Side-chain swaps in a minibinder against a DUF3310 domain-containing protein

The binder covered a largely helical surface of a DUF3310 domain-containing protein, where hydrophobic side chains lay among polar and charged ones, with a loop at one edge. The starting design, a 94-residue minibinder, met this surface with four strands and nearby loops. All structures and binding outcomes described here were computed, not measured.

Target sequence: MSVDLVNNPPHYSAFGFESLELLEKVFNLMPEKNMIFYIGNALKYSIRSKFKGNEIQDLKKIEFYIKRCSKLISEDFKIFESKEIMCYLTKISEKDFKLFLLINDIIHFALNPSQRNYNAVENHIKKYIRERI

Starting binder sequence: MEENVRIHDLNKKAGLRILEIEDYRVVLKLKREDGKIKFAASVENLDSDDDLYDFDFVADDPGKVLSKLPKDVEKVAKEIIKDFTDLFEELAKE

Backbone model:
Amino acid sequence: MSVDLVNNPPHYSAFGFESLELLEKVFNLMPEKNMIFYIGNALKYSIRSKFKGNEIQDLKKIEFYIKRCSKLISEDFKIFESKEIMCYLTKISEKDFKLFLLINDIIHFALNPSQRNYNAVENHIKKYIRERI
Amino acid sequence: MEENVRIHDLNKKAGLRILEIEDYRVVLKLKREDGKIKFAASVENLDSDDDLYDFDFVADDPGKVLSKLPKDVEKVAKEIIKDFTDLFEELAKE
Repeated sequence: MSVDLVNNPPHYSAFGFESLELLEKVFNLMPEKNMIFYIGNALKYSIRSKFKGNEIQDLKKIEFYIKRCSKLISEDFKIFESKEIMCYLTKISEKDFKLFLLINDIIHFALNPSQRNYNAVENHIKKYIRERI
Repeated sequence: MEENVRIHDLNKKAGLRILEIEDYRVVLKLKREDGKIKFAASVENLDSDDDLYDFDFVADDPGKVLSKLPKDVEKVAKEIIKDFTDLFEELAKE
């Protein structure tokens, strides 16, 4: 039914919602609109359940898109509060806590694209790649 | 210290809370299993490129994760997590 930002089939995620629903809510709140393509792809690959087990390629794709944001970092600070996003994050956390942690860091960065939040995402991705090698 | 503490309840009934204490982000997930509370937690230093620790659903408490915090931050985190655990159990009675 719904179509996401990448040429994937219109399937529900393993978490009981269409990934595009979450992405649209995040995009509406992002202060840096020029990051939308990169954040959208990072979230899309994160939300796919191929991550579990030996999904190093998906982690590297997420890292690629996050690194494209490095030159777009800003000093704006915004406290993240969206009940709709919280609901989606809760659904993810109930099925995969470690994946939720990564997605949460990506969303924190998307909504407040500071150097601190960028570093948190990068460190998260690097750690998860190391754990799966 | 107290001025640098933020609590974000993602979902109280689902046992999901984020704490930001100084430079640290602590994420906590509680669940009930066999009448006991189990914990999953992570600790992340937002100003360091080396400090991310996580634990998945240990049976007794998040003490192993909290020990990664400086002692004064750990004390504050323990108090907040205890209060959240009590709230989580109270919500189960509804």

Each variant carried one swap in the binder and was compared with the best design so far, initially the starting design.

Variant 1. V5->L lengthened a side chain in the binder's first strand that had no steady contact with the target. Predicted affinity was essentially unchanged, and the swap was not kept. Leucine made no steady contact either, so its extra carbon probably had nothing to pack against.

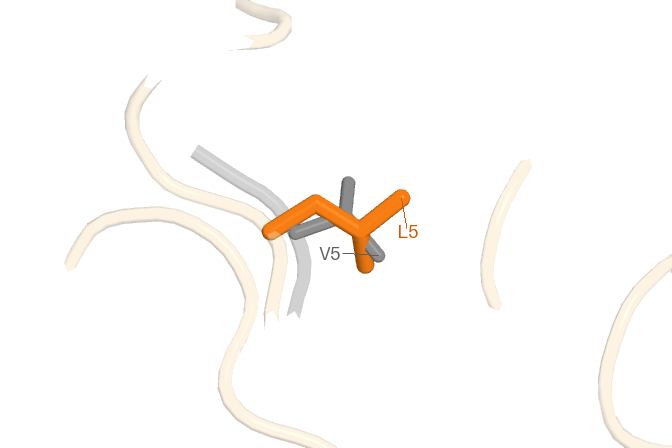
V5->L, with no target residue near enough to draw; in the close-ups, the old side chain is gray, the new one orange and target residues blue. Each close-up shows one of several predicted models, with close polar atoms joined by dashes; a bond that most other predictions lack is treated as absent in the text.

Variant 2. D50->L replaced a loop aspartate that lacked any lasting target contact. The swap was expected neither to help nor to hurt and was set aside. Leucine also stayed clear of the target, suggesting that removing a charge here mattered little to the interface.

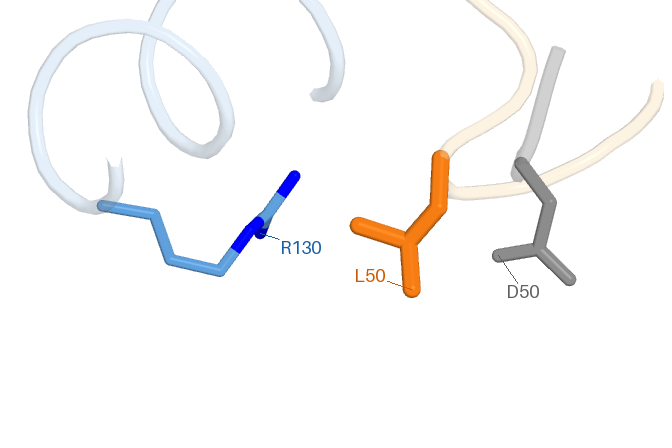
D50->L, shown with target R130.

Variant 3. D49->P altered the neighboring loop residue, which grazed target N123. Predicted affinity held level, and aspartate stayed. Proline brushed N123 in the same way, while binder R25 lost its packing against target H108. The loop apparently tolerated proline's restricted backbone without gaining from it.

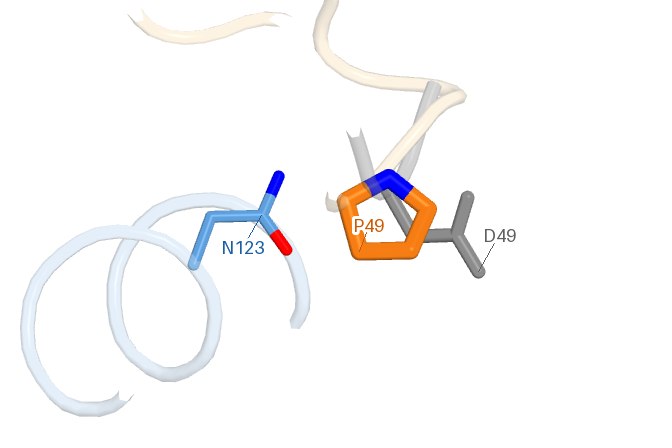
D49->P, shown with target N123.

Variant 4. L16->E put an acid in the second strand, where leucine had packed against target T90 and F100. Predicted affinity fell sharply, and the swap was rejected. The variant could not be placed on the target with confidence, so its contacts were unknown. A likely cause was the cost of burying a charge, stripped of water, against a largely nonpolar patch.

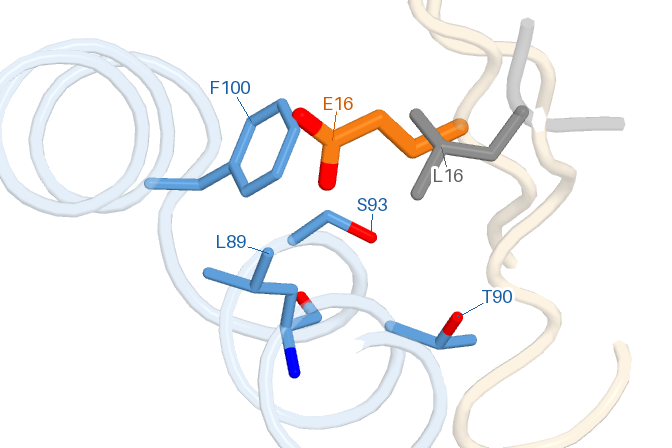
L16->E, with the variant superposed on the earlier design's pose, beside target L89, T90, S93 and F100.

Variant 5. L10->I changed the branching of a first-strand residue resting on target M86. There was no appreciable change in predicted affinity, and leucine was retained. Isoleucine kept M86 and also reached target F100, but the two hydrophobic isomers seemed to serve about equally well.

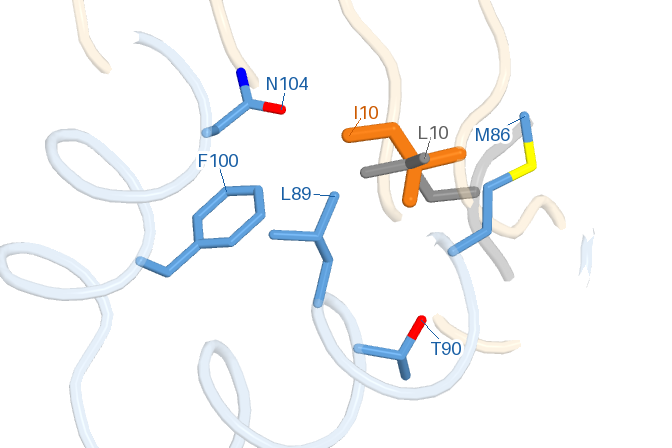
L10->I, shown with target M86, L89, T90, F100 and N104.

Variant 6. I7->G removed a first-strand side chain that had no stable contact with the target. Predicted affinity rose, and this variant became the best design so far. Glycine only skimmed target E81 and M86, but its neighbors gained contacts: binder R6 packed against target H108, and binder D9 both packed against and hydrogen-bonded to target T90. Less bulk or a more flexible backbone may have let the strand settle onto the target.

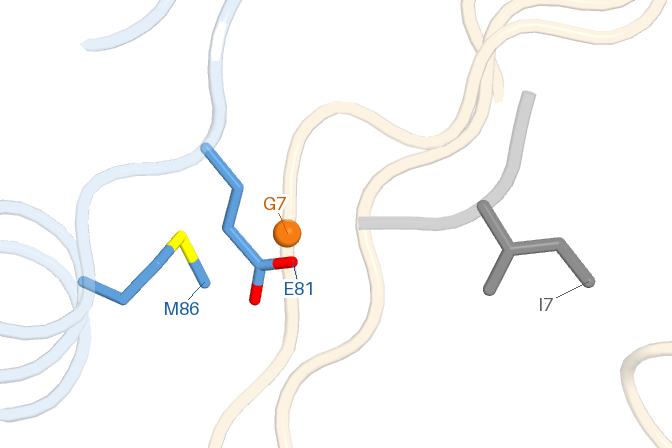
I7->G, with the old binder superposed on the new pose, beside target E81 and M86.

Variant 7. H8->I, made in the design carrying G7, replaced a first-strand histidine that lightly touched target E81 and M86. The swap was expected to hurt badly and was discarded. Isoleucine kept only a glancing contact with M86. Binder D9 no longer packed against target T90, and binder K29 lost its salt bridge to target E94. A nonpolar, beta-branched residue may have suited the acidic E81 poorly and shifted the strand, although histidine's faint contacts hardly explained so large an effect.

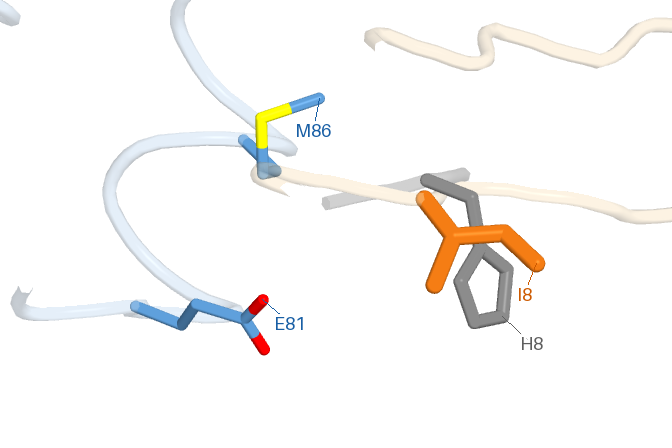
H8->I, shown with target E81 and M86.

Variant 8. S42->D introduced a charge in the fourth strand, where serine lay against target L101. Predicted affinity fell, so serine remained. Aspartate still packed on L101, and binder N11 gained a hydrogen bond to target T90 while binder D47 gained packing on target R116. However, the contacts of binder R6 with target H108 and binder D9 with target T90 disappeared. A carboxylate was probably a poor neighbor for leucine, which cannot replace the water it gives up.

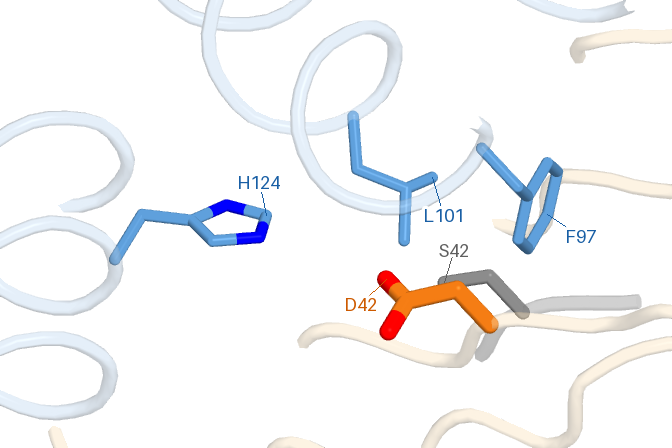
S42->D, shown with target F97, L101 and H124.

Variant 9. D49->A trimmed the loop aspartate, which by then packed against target N123. This swap was expected to hurt and was not adopted. Alanine still met N123, and binder L10 gained a contact with target K83, but binder R6 again lost target H108 and binder D9 lost target T90. The local contacts did not explain the decline, particularly as proline had been tolerated here in the starting design.

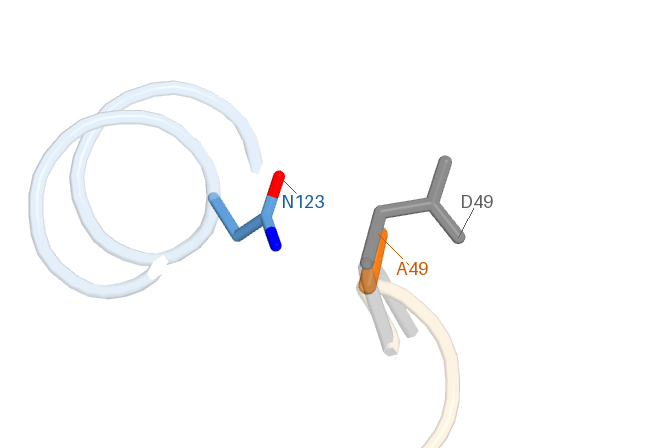
D49->A, shown with target N123.

Variant 10. D56->F placed an aromatic ring at a loop position that contacted target F97. The result was a fall in predicted affinity, and the swap was dropped. Phenylalanine packed against target F97 and K98, but binder R6 moved near the like-charged target R116. Once more, binder R6 and D9 lost their respective contacts with target H108 and T90. The ring may have gained local packing at the expense of the fit elsewhere.

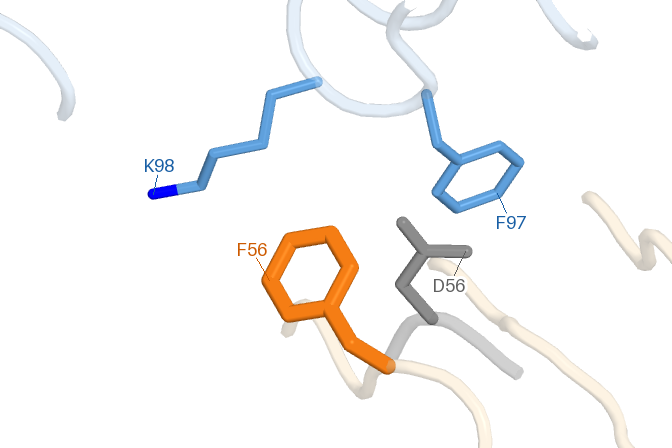
D56->F, shown with target F97 and K98.

Variant 11. K29->L replaced a third-strand lysine that packed against target S93 and F97, hydrogen-bonded to S93 and formed a salt bridge with target E94. Predicted affinity rose, and the variant, carrying both G7 and L29, became the best design so far. Leucine kept the packing on S93 and F97 without either polar bond. Binder H8 gained a hydrogen bond to target E81, binder D9 packed on target M86 and binder A14 on target E94, while binder E20 lost a hydrogen bond to target H108. A compact nonpolar side chain probably suited the F97 ring better, and an exposed salt bridge often contributes little because water competes for both charges.

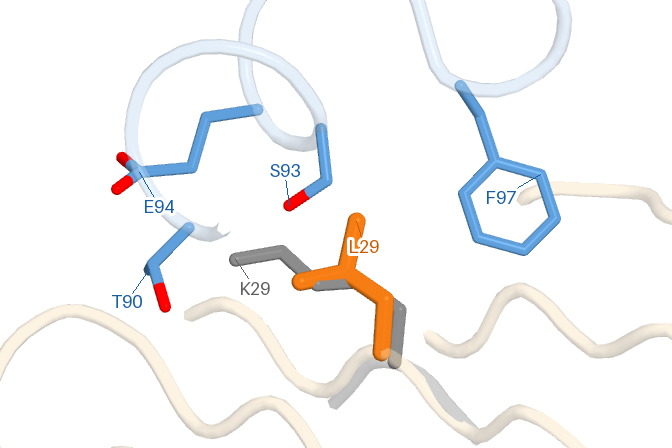
K29->L, shown with target T90, S93, E94 and F97.

Variant 12. R6->F exchanged a first-strand arginine, which now rested only on target I79, for an aromatic residue. Predicted affinity stayed about the same, and arginine was kept. Phenylalanine spread across target I79, M86, H108 and L111. Why this broader packing brought no benefit was not evident from the contacts.

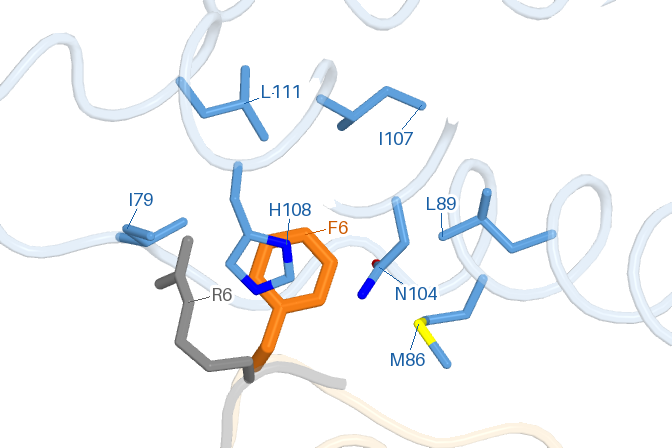
R6->F, shown with target I79, M86, L89, N104, I107, H108 and L111.

Variant 13. D9->H altered the first-strand aspartate that packed against target M86 and T90 and hydrogen-bonded to T90. The swap was expected to make little difference and was not carried forward. Histidine lost the hydrogen bond but packed against target M86, C87 and T90. The added packing may have offset the loss, and neither the bond nor the negative charge appeared essential.

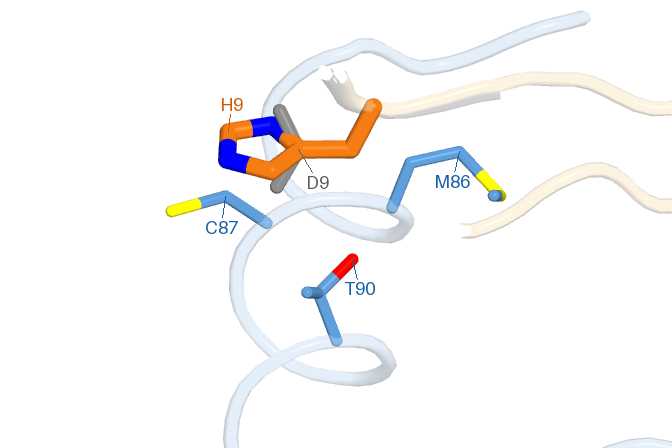
D9->H, shown with target M86, C87 and T90.

Variant 14. E22->L replaced a loop glutamate at the fringe of target R116. Predicted affinity neither rose nor fell appreciably, so glutamate stayed. Leucine was just as marginally in touch with R116, suggesting that the position was too peripheral for its charge to matter much.

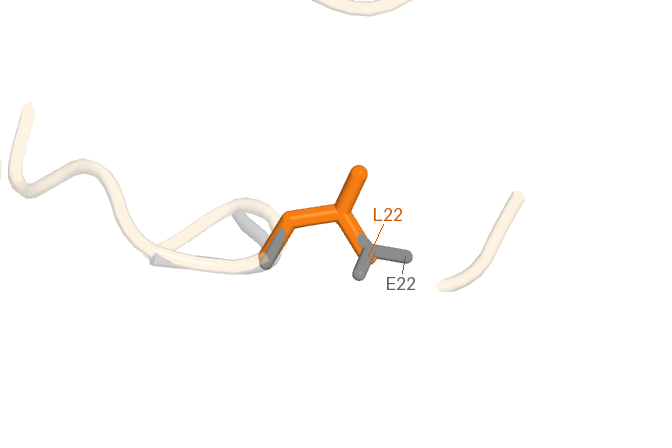
E22->L, with no target residue near enough to draw.

Variant 15. L16->I rearranged the second-strand side chain, which by this stage packed against target M86, L89, T90 and F100. A steep fall in predicted affinity followed, and the swap was rejected. Isoleucine retained M86, T90 and F100 but missed L89. Binder A14 also lost target E94, and binder S42 lost target F97. Together with the glutamate variant, this suggested that the site needed leucine's shape as well as its hydrophobicity, since isoleucine branches closer to the backbone.

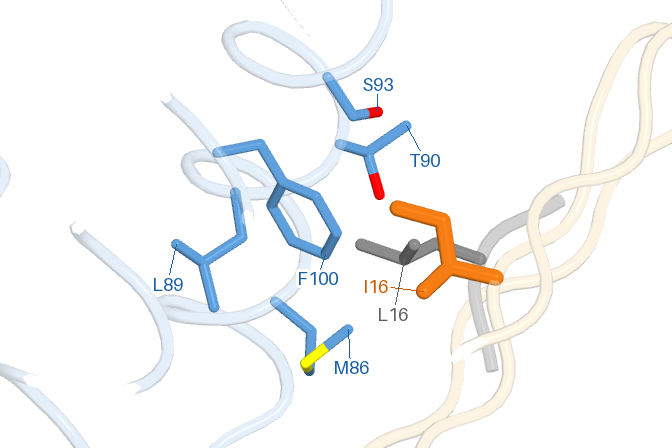
L16->I, shown with target M86, L89, T90, S93 and F100.

Variant 16. H8->K substituted lysine for the histidine that now hydrogen-bonded to target E81. The effect on predicted affinity was negligible, and histidine was retained. Residue 8 remained linked to E81 through a backbone hydrogen bond, and binder K31 gained packing on target E94. Set beside the isoleucine variant, this suggested that the position accommodated polar residues better, although lysine formed no salt bridge.

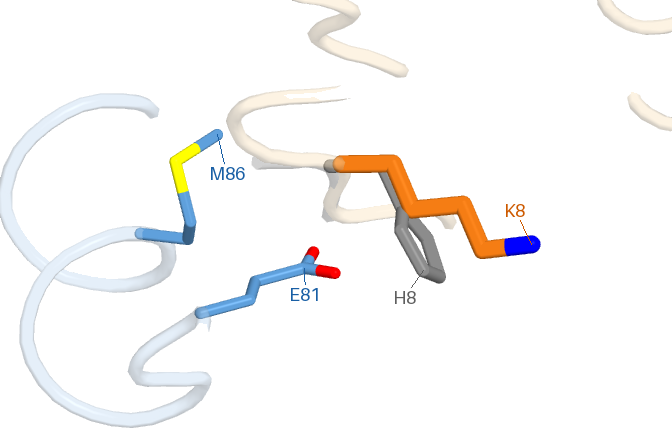
H8->K, shown with target E81 and M86.

Variant 17. D49->N neutralized the loop aspartate, which in this design only brushed target N123 and R130. Predicted affinity was about as before, and the swap was left out. Asparagine packed against N123. The charge thus seemed dispensable, but the contacts did not reveal why asparagine and proline were tolerated when alanine was not.

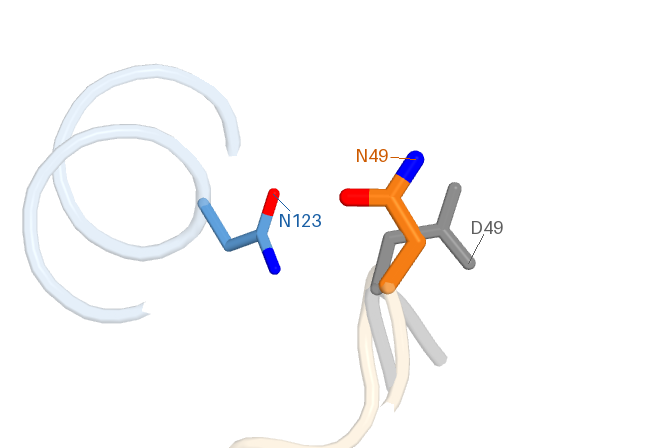
D49->N, shown with target N123.

Variant 18. A40->I enlarged a fourth-strand residue lying against target F97. Predicted affinity fell, and alanine was kept. Isoleucine touched F97 and gained no other partner. Binder V27, L29 and S42 already packed on that ring, so the extra bulk may have crowded the site.

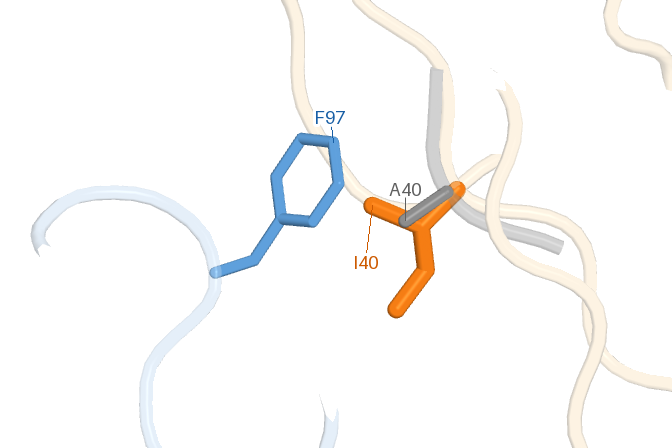
A40->I, shown with target F97.

Variant 19. D9->L put a nonpolar residue in place of the aspartate that packed on target M86 and T90 and hydrogen-bonded to T90. The swap was expected to hurt considerably and was not kept. Leucine packed against target M86, C87 and T90 without the hydrogen bond, and binder H8 lost its bond to target E81. Histidine had made the same local contacts without penalty, so losing the T90 bond was not a sufficient explanation. The position may have needed a polar residue, or leucine may have displaced the strand from E81.

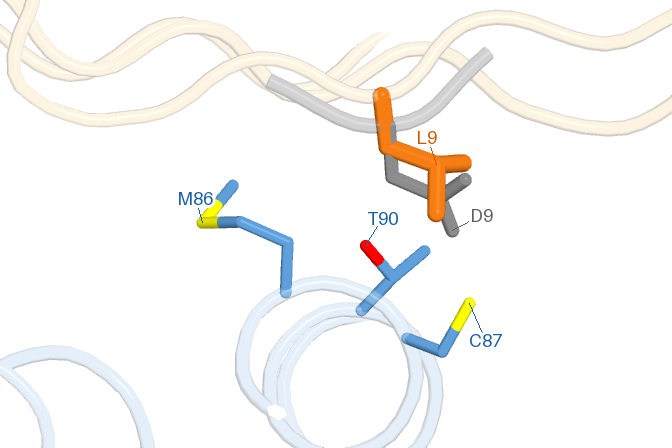
D9->L, shown with target M86, C87 and T90.

The best design overall was variant 11, which combined I7->G and K29->L. Its predicted affinity was far higher than that of the starting design, and its interface was modelled with confidence.

Final binder sequence: MEENVRGHDLNKKAGLRILEIEDYRVVLLLKREDGKIKFAASVENLDSDDDLYDFDFVADDPGKVLSKLPKDVEKVAKEIIKDFTDLFEELAKE

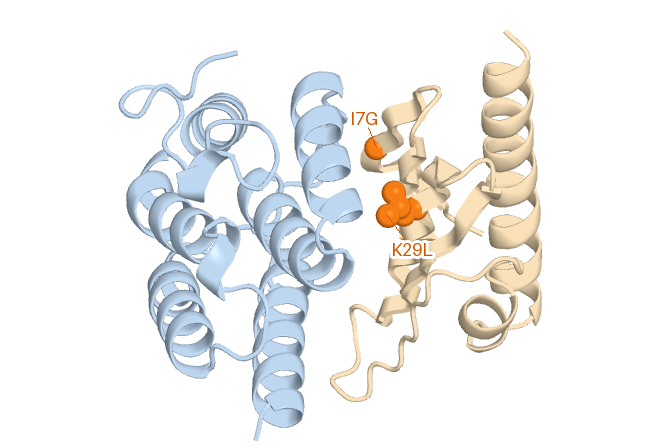
The final complex, with the target in pale blue, the binder in pale orange and side chains that differ from the start as orange spheres.

The predictions favored a closely fitted nonpolar center. Binder L16 lay against target M86, L89, T90 and F100, and both a charge and a change of branching there were strongly disfavored. Around target F97 and L101, the preferred binder residues were leucine at 29, a small alanine at 40 and an uncharged serine at 42, alongside the untested V27. Extra bulk at 40, an acid at 42 and phenylalanine at 56 were all expected to hurt.

Along the binder's first strand, the predictions favored glycine at 7 and polar residues at 8 and 9: histidine or lysine near target E81, and aspartate or histidine near target T90. The aliphatic replacements tried at 8 and 9 sharply lowered predicted affinity. At the other edge, binder R25 formed a salt bridge with target D105, and binder D23 and D47 did so with target R116, although no swap tested their importance. Alanine was disfavored at binder position 49, while hydrophobic swaps at 5, 6, 10, 22 and 50 brought no predicted gain. Overall, the predictions favored side chains of the right shape on the target's hydrophobic patches, with polar residues kept beside them.